# Reading a Helical Interface, One Mutation at a Time

This tutorial follows a 68-residue minibinder against a DUF1367 family protein from Telluria group, with the sequence shown possibly covering only one domain of it. Each trial mutates the best design so far, called the parent sequence. Try to guess each outcome before reading on.

Target sequence: MTAIVLTKAAGGALVPVDQQAVEFLQKLKLGAGVTVEIKRNNNVAFHRKLFALANYAFECWEPGEKEYKGQQVEKQFDQFREDITILAGFYETRVRLDGTIRLIAKSWSFSSMNDAEKDRLYNSIINAVLKHIMRDMQRSDLDRIVDQLLSFT

Starting binder sequence: SYLADLERLIRRGKYLRSLGRIFFIMEKIKSRREKRRLRRIMKAYARQLKREGEYKKYRDIKRLLREL

Modelled complex:
Amino acid sequence: MTAIVLTKAAGGALVPVDQQAVEFLQKLKLGAGVTVEIKRNNNVAFHRKLFALANYAFECWEPGEKEYKGQQVEKQFDQFREDITILAGFYETRVRLDGTIRLIAKSWSFSSMNDAEKDRLYNSIINAVLKHIMRDMQRSDLDRIVDQLLSFT
Amino acid sequence: SYLADLERLIRRGKYLRSLGRIFFIMEKIKSRREKRRLRRIMKAYARQLKREGEYKKYRDIKRLLREL
Repeated sequence: MTAIVLTKAAGGALVPVDQQAVEFLQKLKLGAGVTVEIKRNNNVAFHRKLFALANYAFECWEPGEKEYKGQQVEKQFDQFREDITILAGFYETRVRLDGTIRLIAKSWSFSSMNDAEKDRLYNSIINAVLKHIMRDMQRSDLDRIVDQLLSFT
Repeated sequence: SYLADLERLIRRGKYLRSLGRIFFIMEKIKSRREKRRLRRIMKAYARQLKREGEYKKYRDIKRLLREL
């Protein structure tokens, strides 16, 4: 039995979420009938929710113009995601060559997380966003925006 | 005003913030004049997004227009 992950798109169709699912569906002929077993995958929904929050927060984050050795440095989503994850308390420690400590953001590996761990991660990330990026916003307002973005996009 | 703030966000290229502002405005405005102005702003935004090659965002804004 082959397992792929799909998500519901506008119009009600199930569409692939990753390249593995795309490649599997491309092997099917047009008009081919298939029998499927459908199970909810809460990891996909959580993945979308956490990234919706992170992308909104990244867009709101305006660090100003930054330069290093005369070159302008632009904000990067992947670095922002790691930084907010560390600020939320989800990190590991490493020793640098100079003996100082480096913090490494934990991966957002949703396949191994239970519901309590997902809730803890989300609550910690949104609290870090509110504290460091959106200091004047209420948690309920940010929750509403994330829910609206999820149901719309 | 709400609509002027939306136009500013659109000019600055803030898509997600613009969506959030649209959701807020759709909840608050009740006058036909304000709805018509919002519709005009969203139509202009959709055309801009299409010209920029942002076809998913274009379709998203068009879908919102149908709900307005």

Both structures and outcomes here are computed by a prediction model, not measured, and real binding may differ.

The target site is built mostly from helices. One stretch offers Asn55, Tyr56, Glu59 and Cys60, with Glu62 in the loop just beyond. Another offers Asp141, Arg144, Ile145, Gln148, Leu149 and Phe152, with Asp136 and Met137 in a nearby loop. The site therefore mixes acidic groups with a greasy patch around Ile145, Leu149 and Phe152.

The starting binder meets it mainly with helix 2. Its Arg12 and Arg17 pair with the target's Glu62, its Leu16 sits against Tyr56 and Glu59, and its Leu19 covers Leu149 and Phe152. From helix 4, Asp60, Arg63 and Leu64 all reach Phe152.

## Trial 1: Isoleucine in place of Phe23

Phe23, on helix 2 of the binder, lies against the target's Gln148, Leu149 and Phe152. The mutation exchanges a flat aromatic ring for a smaller, branched aliphatic chain.

The grip of the isoleucine variant on the target tightens, by a large predicted margin, and it becomes the parent sequence. The binder shifts its pose: Ile23 now contacts Arg144, Ile145 and Gln148, while the binder's Leu16 gains Leu149 and its Phe24 gains Met137. Lys14 loses its contacts with Glu59 and Glu62. Perhaps the smaller side chain lets the helix settle into a better position.

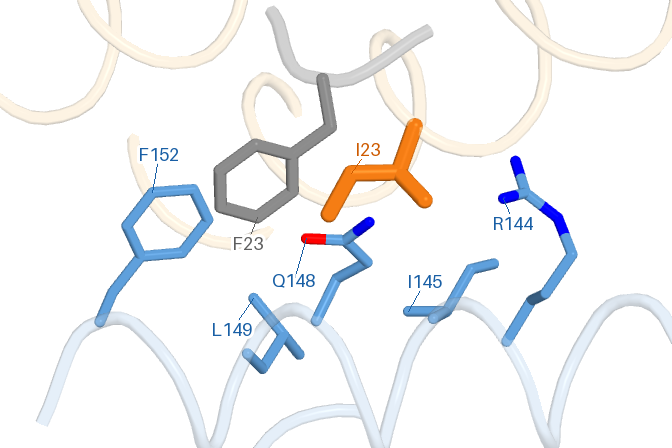
Isoleucine in place of the binder's Phe23, old side chain gray and new one orange, near the target's Arg144, Ile145, Gln148, Leu149 and Phe152 in blue. The close-ups each come from a single predicted structure, whose polar contacts are dashed; the discussion ignores those that don't recur across predictions.

## Trial 2: Methionine in place of Leu64

Leu64, on helix 4, rests on the target's Phe152. Methionine is also hydrophobic, but longer and more flexible.

The model suggests that this mutation leaves affinity for the target lower than before, so the parent sequence stands. Met64 still touches Phe152, so the contacts do not explain the drop; the cost of holding a more flexible chain in place is one possibility.

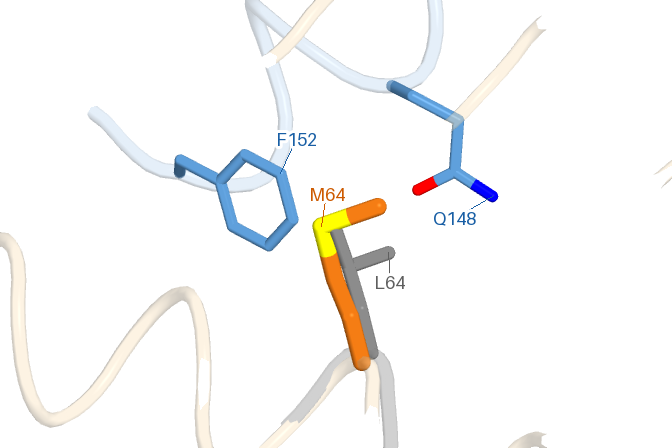
Methionine in place of the binder's Leu64, near the target's Gln148 and Phe152.

## Trial 3: Mutations at Lys14, Leu16 and Arg63

Three mutations arrive together: alanine in place of Lys14, arginine in place of Leu16 and glutamine in place of Arg63. Lys14 has no steady target contact in the parent sequence. Leu16 packs against Tyr56, Glu59 and Leu149, and Arg63 hydrogen-bonds to Ser151 and touches Phe152.

The trio is likely, relative to the parent sequence, neutral for binding the target in this prediction, and it is not carried forward. Arg16 forms a salt bridge with Glu59 but gives up Tyr56, while Gln63 keeps only Phe152. Gains and losses may offset one another, though the separate effects cannot be told apart.

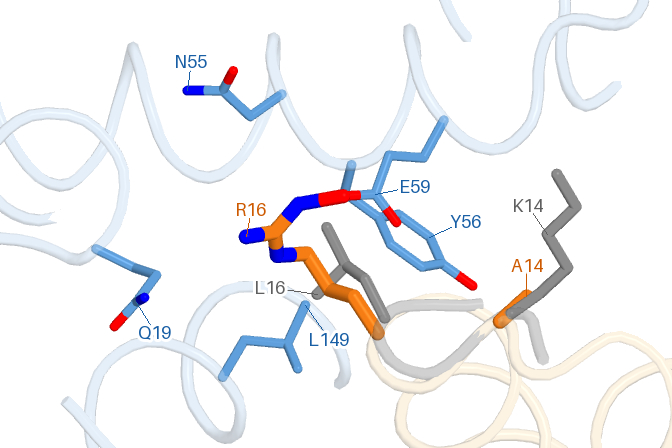
Arginine in place of the binder's Leu16 and alanine in place of Lys14, near the target's Gln19, Asn55, Tyr56, Glu59 and Leu149.

## Trial 4: Phenylalanine in place of Leu64

Position 64 returns, with Leu64 still resting on the target's Phe152. This time the replacement is a bulky aromatic ring, which could in principle pair with the target's own.

Flagging phenylalanine at position 64: probably looser than the parent sequence, which is kept. Phe64 does reach Phe152, but the neighboring Arg63 loses its hydrogen bond to the backbone of Ser151. The larger ring may fit less comfortably here than leucine.

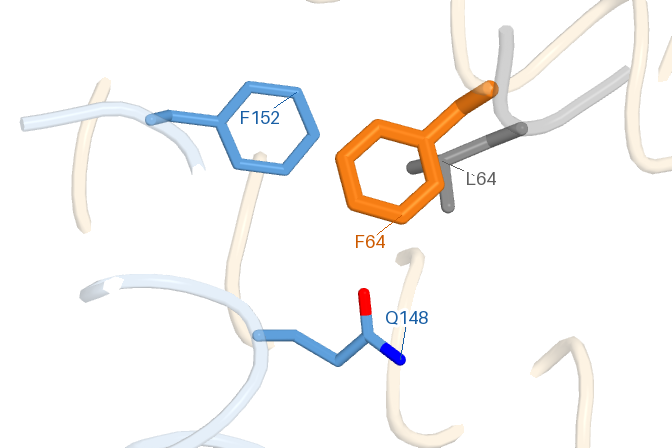
Phenylalanine in place of the binder's Leu64, near the target's Gln148 and Phe152.

## Trial 5: Glycine in place of Glu27

Glu27, on helix 2, forms a salt bridge with the target's Arg144. Glycine removes the side chain altogether, and it is usually a poor helix former.

Predicted affinity of the binder for the target following this mutation, with the parent sequence as reference, increases. Glycine is carried forward. Gly27 makes only marginal contact with Arg144, so the listed contacts cannot account for the gain. It is a reminder that a visible salt bridge need not be worth much.

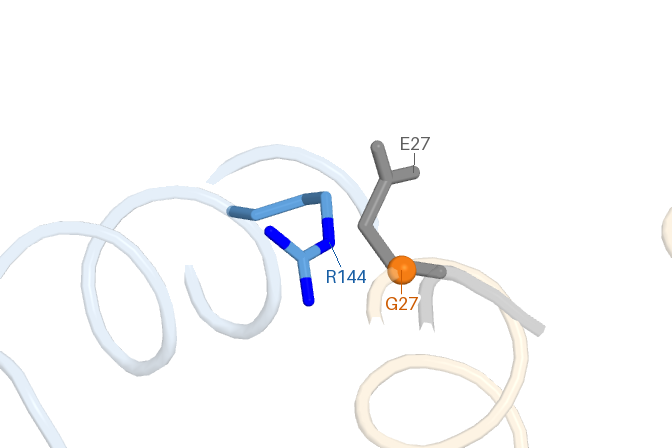
Glycine in place of the binder's Glu27, near the target's Arg144.

## Trial 6: Proline in place of Arg17

Arg17, on helix 2, packs against Glu59, Cys60 and Glu62 of the target and forms a salt bridge with Glu62. Proline has no charge to offer and is poorly tolerated inside helices.

The predicted grip of the proline variant on the target loosens drastically, and the parent sequence remains. The model no longer settles on a reliable placement for the binder, so no new contacts can be read. Loss of the positive charge and disruption of the helix are both plausible causes.

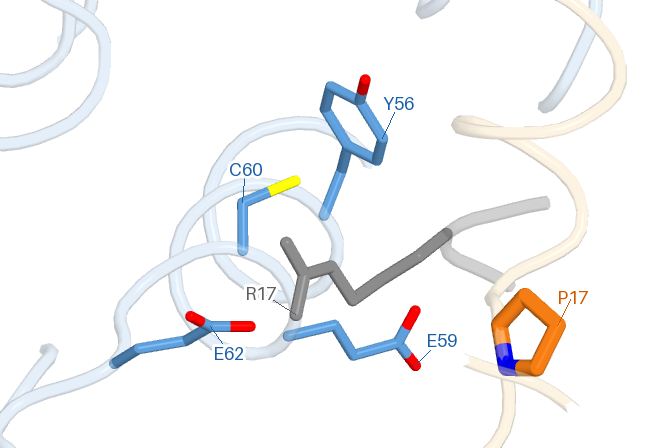
Proline in place of the binder's Arg17, near the target's Tyr56, Glu59, Cys60 and Glu62.

## Trial 7: Alanine in place of Met42

Met42 lies on helix 3 and has no steady contact with the target. Alanine trims it to a stub.

The model suggests that the mutation leaves affinity for the target where it was, and it is not adopted. Ala42 also makes no steady contact. Elsewhere, Arg63 no longer packs on Ser151 and Glu67 loses a hydrogen bond to Gln148, apparently at little cost.

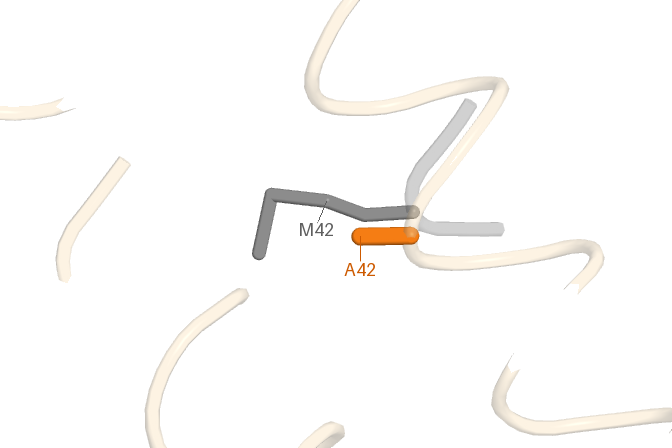
Alanine in place of the binder's Met42, with no target residue close enough to be drawn.

## Trial 8: Tyrosine in place of Leu9

Leu9, on helix 1, also lacks a steady target contact. Tyrosine adds an aromatic ring and a hydroxyl group.

The mutation is likely, relative to the parent sequence, neutral for binding the target, as far as the model can tell, and the parent is retained. Tyr9 finds no steady partner of its own. Arg17 gains a hydrogen bond to the backbone of Cys60 while Arg12 loses its salt bridge with Glu62, which may roughly balance.

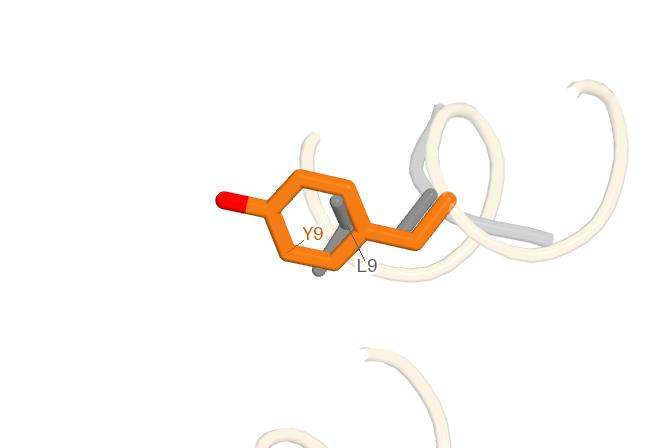
Tyrosine in place of the binder's Leu9, with no target residue close enough to be drawn.

## Trial 9: Mutations at Arg17, Leu19 and Gly20

Helix 2 takes three mutations at once: lysine in place of Arg17, alanine in place of Leu19 and phenylalanine in place of Gly20. Arg17 holds Glu59, Cys60 and Glu62, Leu19 covers Leu149 and Phe152, and Gly20 only grazes Tyr56 and Ile145.

Flagging this trio: probably far looser than the parent sequence, which carries on unchanged. The model again finds no dependable placement. Lysine keeps the positive charge, so lost greasy surface at 19 or added bulk at 20 may matter, but the trial cannot say which mutation is responsible.

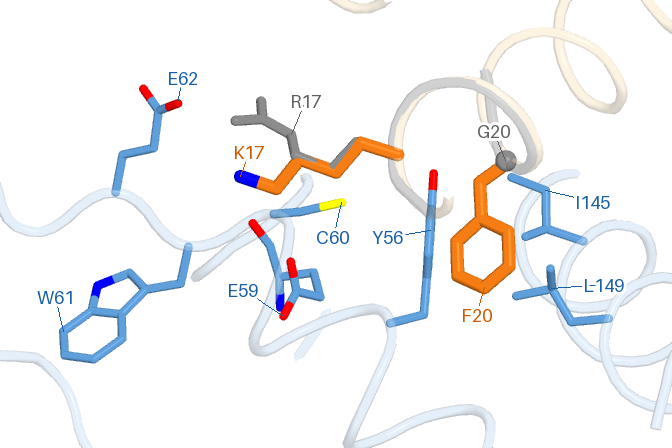
Lysine in place of the binder's Arg17 and phenylalanine in place of Gly20, laid onto the earlier design's pose, near the target's Tyr56, Glu59, Cys60, Trp61, Glu62, Ile145 and Leu149.

## Trial 10: Glycine in place of Arg63

Arg63, on helix 4, hydrogen-bonds to both the side chain and the backbone of Ser151 and packs on Ser151 and Phe152. Glycine abandons all of this.

Affinity of the binder for the target following the mutation, with the parent sequence as reference, is maintained in the prediction; the parent stays. Gly63 has no steady target contact, and Glu67 loses its hydrogen bond to Gln148. The arginine's polar contacts therefore seem to contribute little overall.

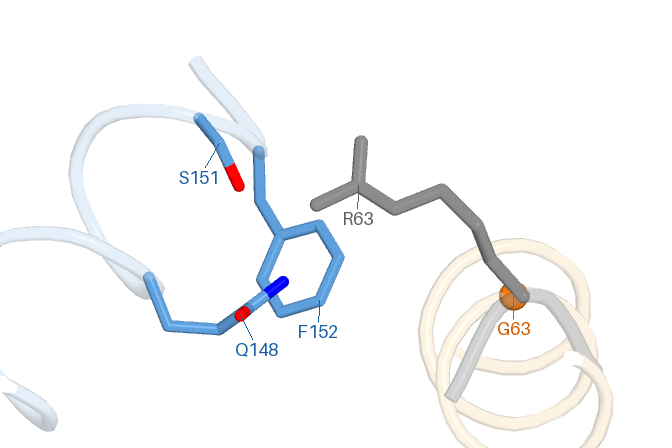
Glycine in place of the binder's Arg63, near the target's Gln148, Ser151 and Phe152.

## Trial 11: Valine in place of Ile23

Ile23, introduced in the first trial, contacts Arg144, Ile145 and Gln148. Valine is also branched and aliphatic, but one carbon shorter.

The predicted grip of the valine variant on the target neither tightens nor loosens, so isoleucine stays. Val23 touches the same three residues, which fits the close similarity of the two side chains. Nearby, Arg21 gains a salt bridge with Asp136, and Glu67 loses its bond to Gln148.

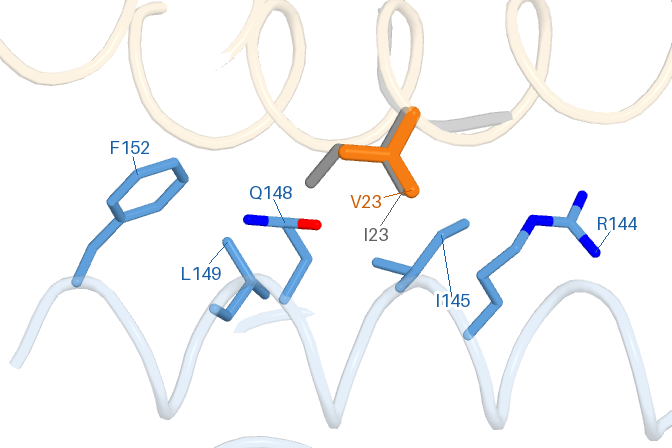
Valine in place of the binder's Ile23, near the target's Arg144, Ile145, Gln148, Leu149 and Phe152.

## Trial 12: Mutations at Asp60, Arg63 and Glu67

Helix 4 receives asparagine in place of Asp60, glutamic acid in place of Arg63 and glutamine in place of Glu67. Asp60 packs on Phe152, Arg63 holds Ser151 and Phe152, and Glu67 hydrogen-bonds to Gln148.

The model suggests that the trio leaves affinity for the target higher than before, and all three mutations join the parent sequence. Asn60 still packs on Phe152, Gln67 still bonds to Gln148, and Glu63 keeps Phe152 but drops Ser151. With no contact gained by these residues, the improvement is unexplained, and no single mutation can claim it.

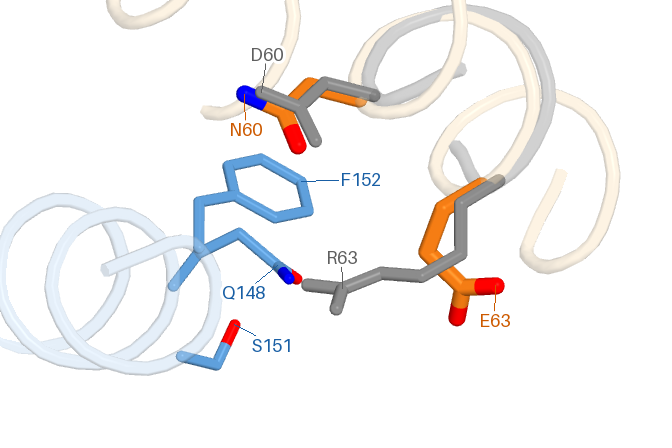
Glutamic acid in place of the binder's Arg63 and asparagine in place of Asp60, near the target's Gln148, Ser151 and Phe152.

## Trial 13: Mutations at Lys56, Glu63 and Leu64

Helix 4 changes again, with glutamic acid in place of Lys56, valine in place of Glu63 and phenylalanine in place of Leu64. Lys56 hydrogen-bonds to the backbone of Phe152, Glu63 packs on Phe152, and Leu64 touches Gln148 and Phe152.

The combination is likely, relative to the parent sequence, strongly detrimental to binding the target, and it is dropped. Val63 and Phe64 keep their partners, but Glu56 has none, Leu19 loses Phe152 and Gln67 loses Gln148. Reversing the charge at 56 may hurt, as may the ring at 64, but their shares remain unknown.

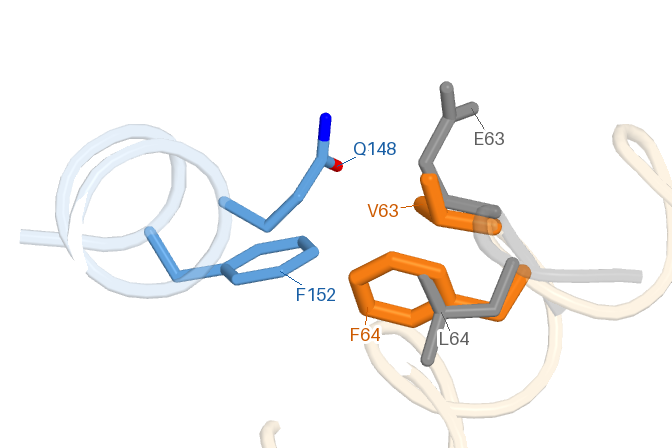
Phenylalanine in place of the binder's Leu64 and valine in place of Glu63, near the target's Gln148 and Phe152.

## Trial 14: Mutations at Arg17, Arg21 and Leu64

This set places isoleucine at Arg17, asparagine at Arg21 and phenylalanine at Leu64. Arg17 bridges to Glu62 and packs on Glu59 and Cys60, Arg21 barely reaches Tyr56 and Asp136, and Leu64 covers Gln148 and Phe152.

Flagging the set: probably far looser than the parent sequence, which is kept. No trustworthy placement emerges from the model. Two positive charges vanish beside an acidic part of the target, a likely contributor, although the mutations are not separated.

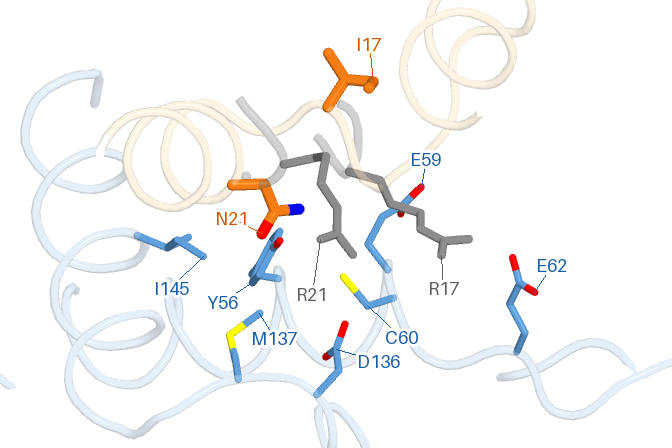
Isoleucine in place of the binder's Arg17 and asparagine in place of Arg21, laid onto the earlier design's pose, near the target's Tyr56, Glu59, Cys60, Glu62, Asp136, Met137 and Ile145.

## Trial 15: Arginine in place of Lys56

Lys56 hydrogen-bonds to the backbone of Phe152. Arginine keeps the positive charge on a larger head group.

Affinity of the binder for the target following this mutation, with the parent sequence as reference, is maintained according to the model, and lysine stays. Arg56 makes no steady contact, so that hydrogen bond appears dispensable when the charge is preserved.

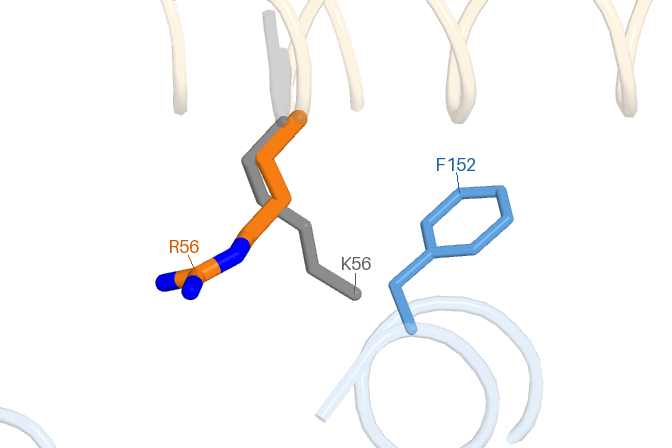
Arginine in place of the binder's Lys56, near the target's Phe152.

## Trial 16: Phenylalanine in place of Ile23

The last mutation restores the original aromatic ring at position 23, now in a changed background. Ile23 contacts Arg144, Ile145 and Gln148.

The predicted grip of the phenylalanine variant on the target loosens greatly, and isoleucine remains. Phe23 reaches Ile145, Gln148, Leu149 and Phe152, yet Leu19 loses Phe152, Leu64 loses Gln148 and Phe24 loses its backbone hydrogen bond to Arg144. The bulkier ring probably displaces its neighbors' contacts.

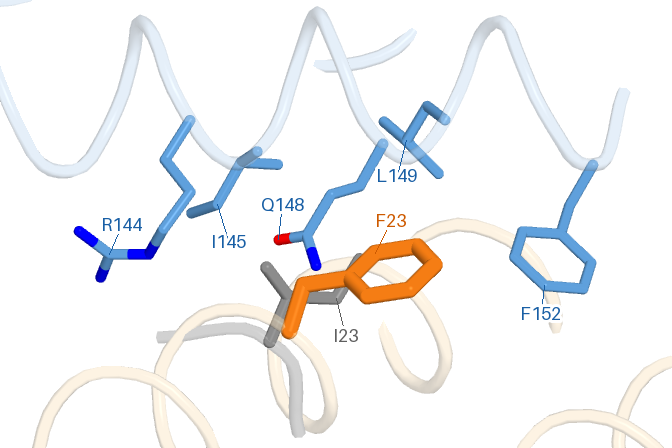
Phenylalanine in place of the binder's Ile23, near the target's Arg144, Ile145, Gln148, Leu149 and Phe152.

## The final design

The best design is the parent sequence left by trial 12. It carries Ile23, Gly27, Asn60, Glu63 and Gln67, and is predicted to bind far better than the start.

Final binder sequence: SYLADLERLIRRGKYLRSLGRIIFIMGKIKSRREKRRLRRIMKAYARQLKREGEYKKYRNIKELLRQL

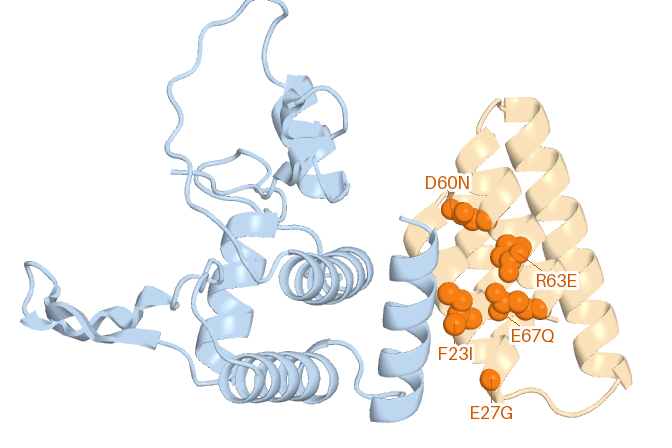
The whole final complex, with the target in pale blue, the binder in pale orange and the side chains that differ from the start as orange spheres.

## What this target wants from a binder

The predictions favor a binder whose helix 2 carries the core of the interface. At position 23, they favor a branched aliphatic side chain: isoleucine and valine perform alike, while phenylalanine is far worse in both backgrounds tested. At position 17, they favor keeping arginine beside Glu59 and Glu62. Proline alone is ruinous there, while lysine and isoleucine failed only in company, so their own effects remain uncertain. Leu19 covers Leu149 and Phe152 and looks worth keeping, though it was never tested alone.

On helix 4, leucine at position 64 is favored against Phe152, since methionine and phenylalanine each do worse alone. Position 63 is more forgiving: losing arginine's bonds to Ser151 costs little. Asn60, Glu63 and Gln67 are favored as a set, without evidence for any one of them. Position 56 tolerates lysine or arginine, while glutamic acid is suspect but untested by itself.

Glycine at position 27 is favored over glutamic acid, for reasons the contacts do not reveal. The broader lesson is to avoid oversized rings at 23 and 64, protect the helix and charge at 17, and not to judge a mutation simply by how many contacts it adds.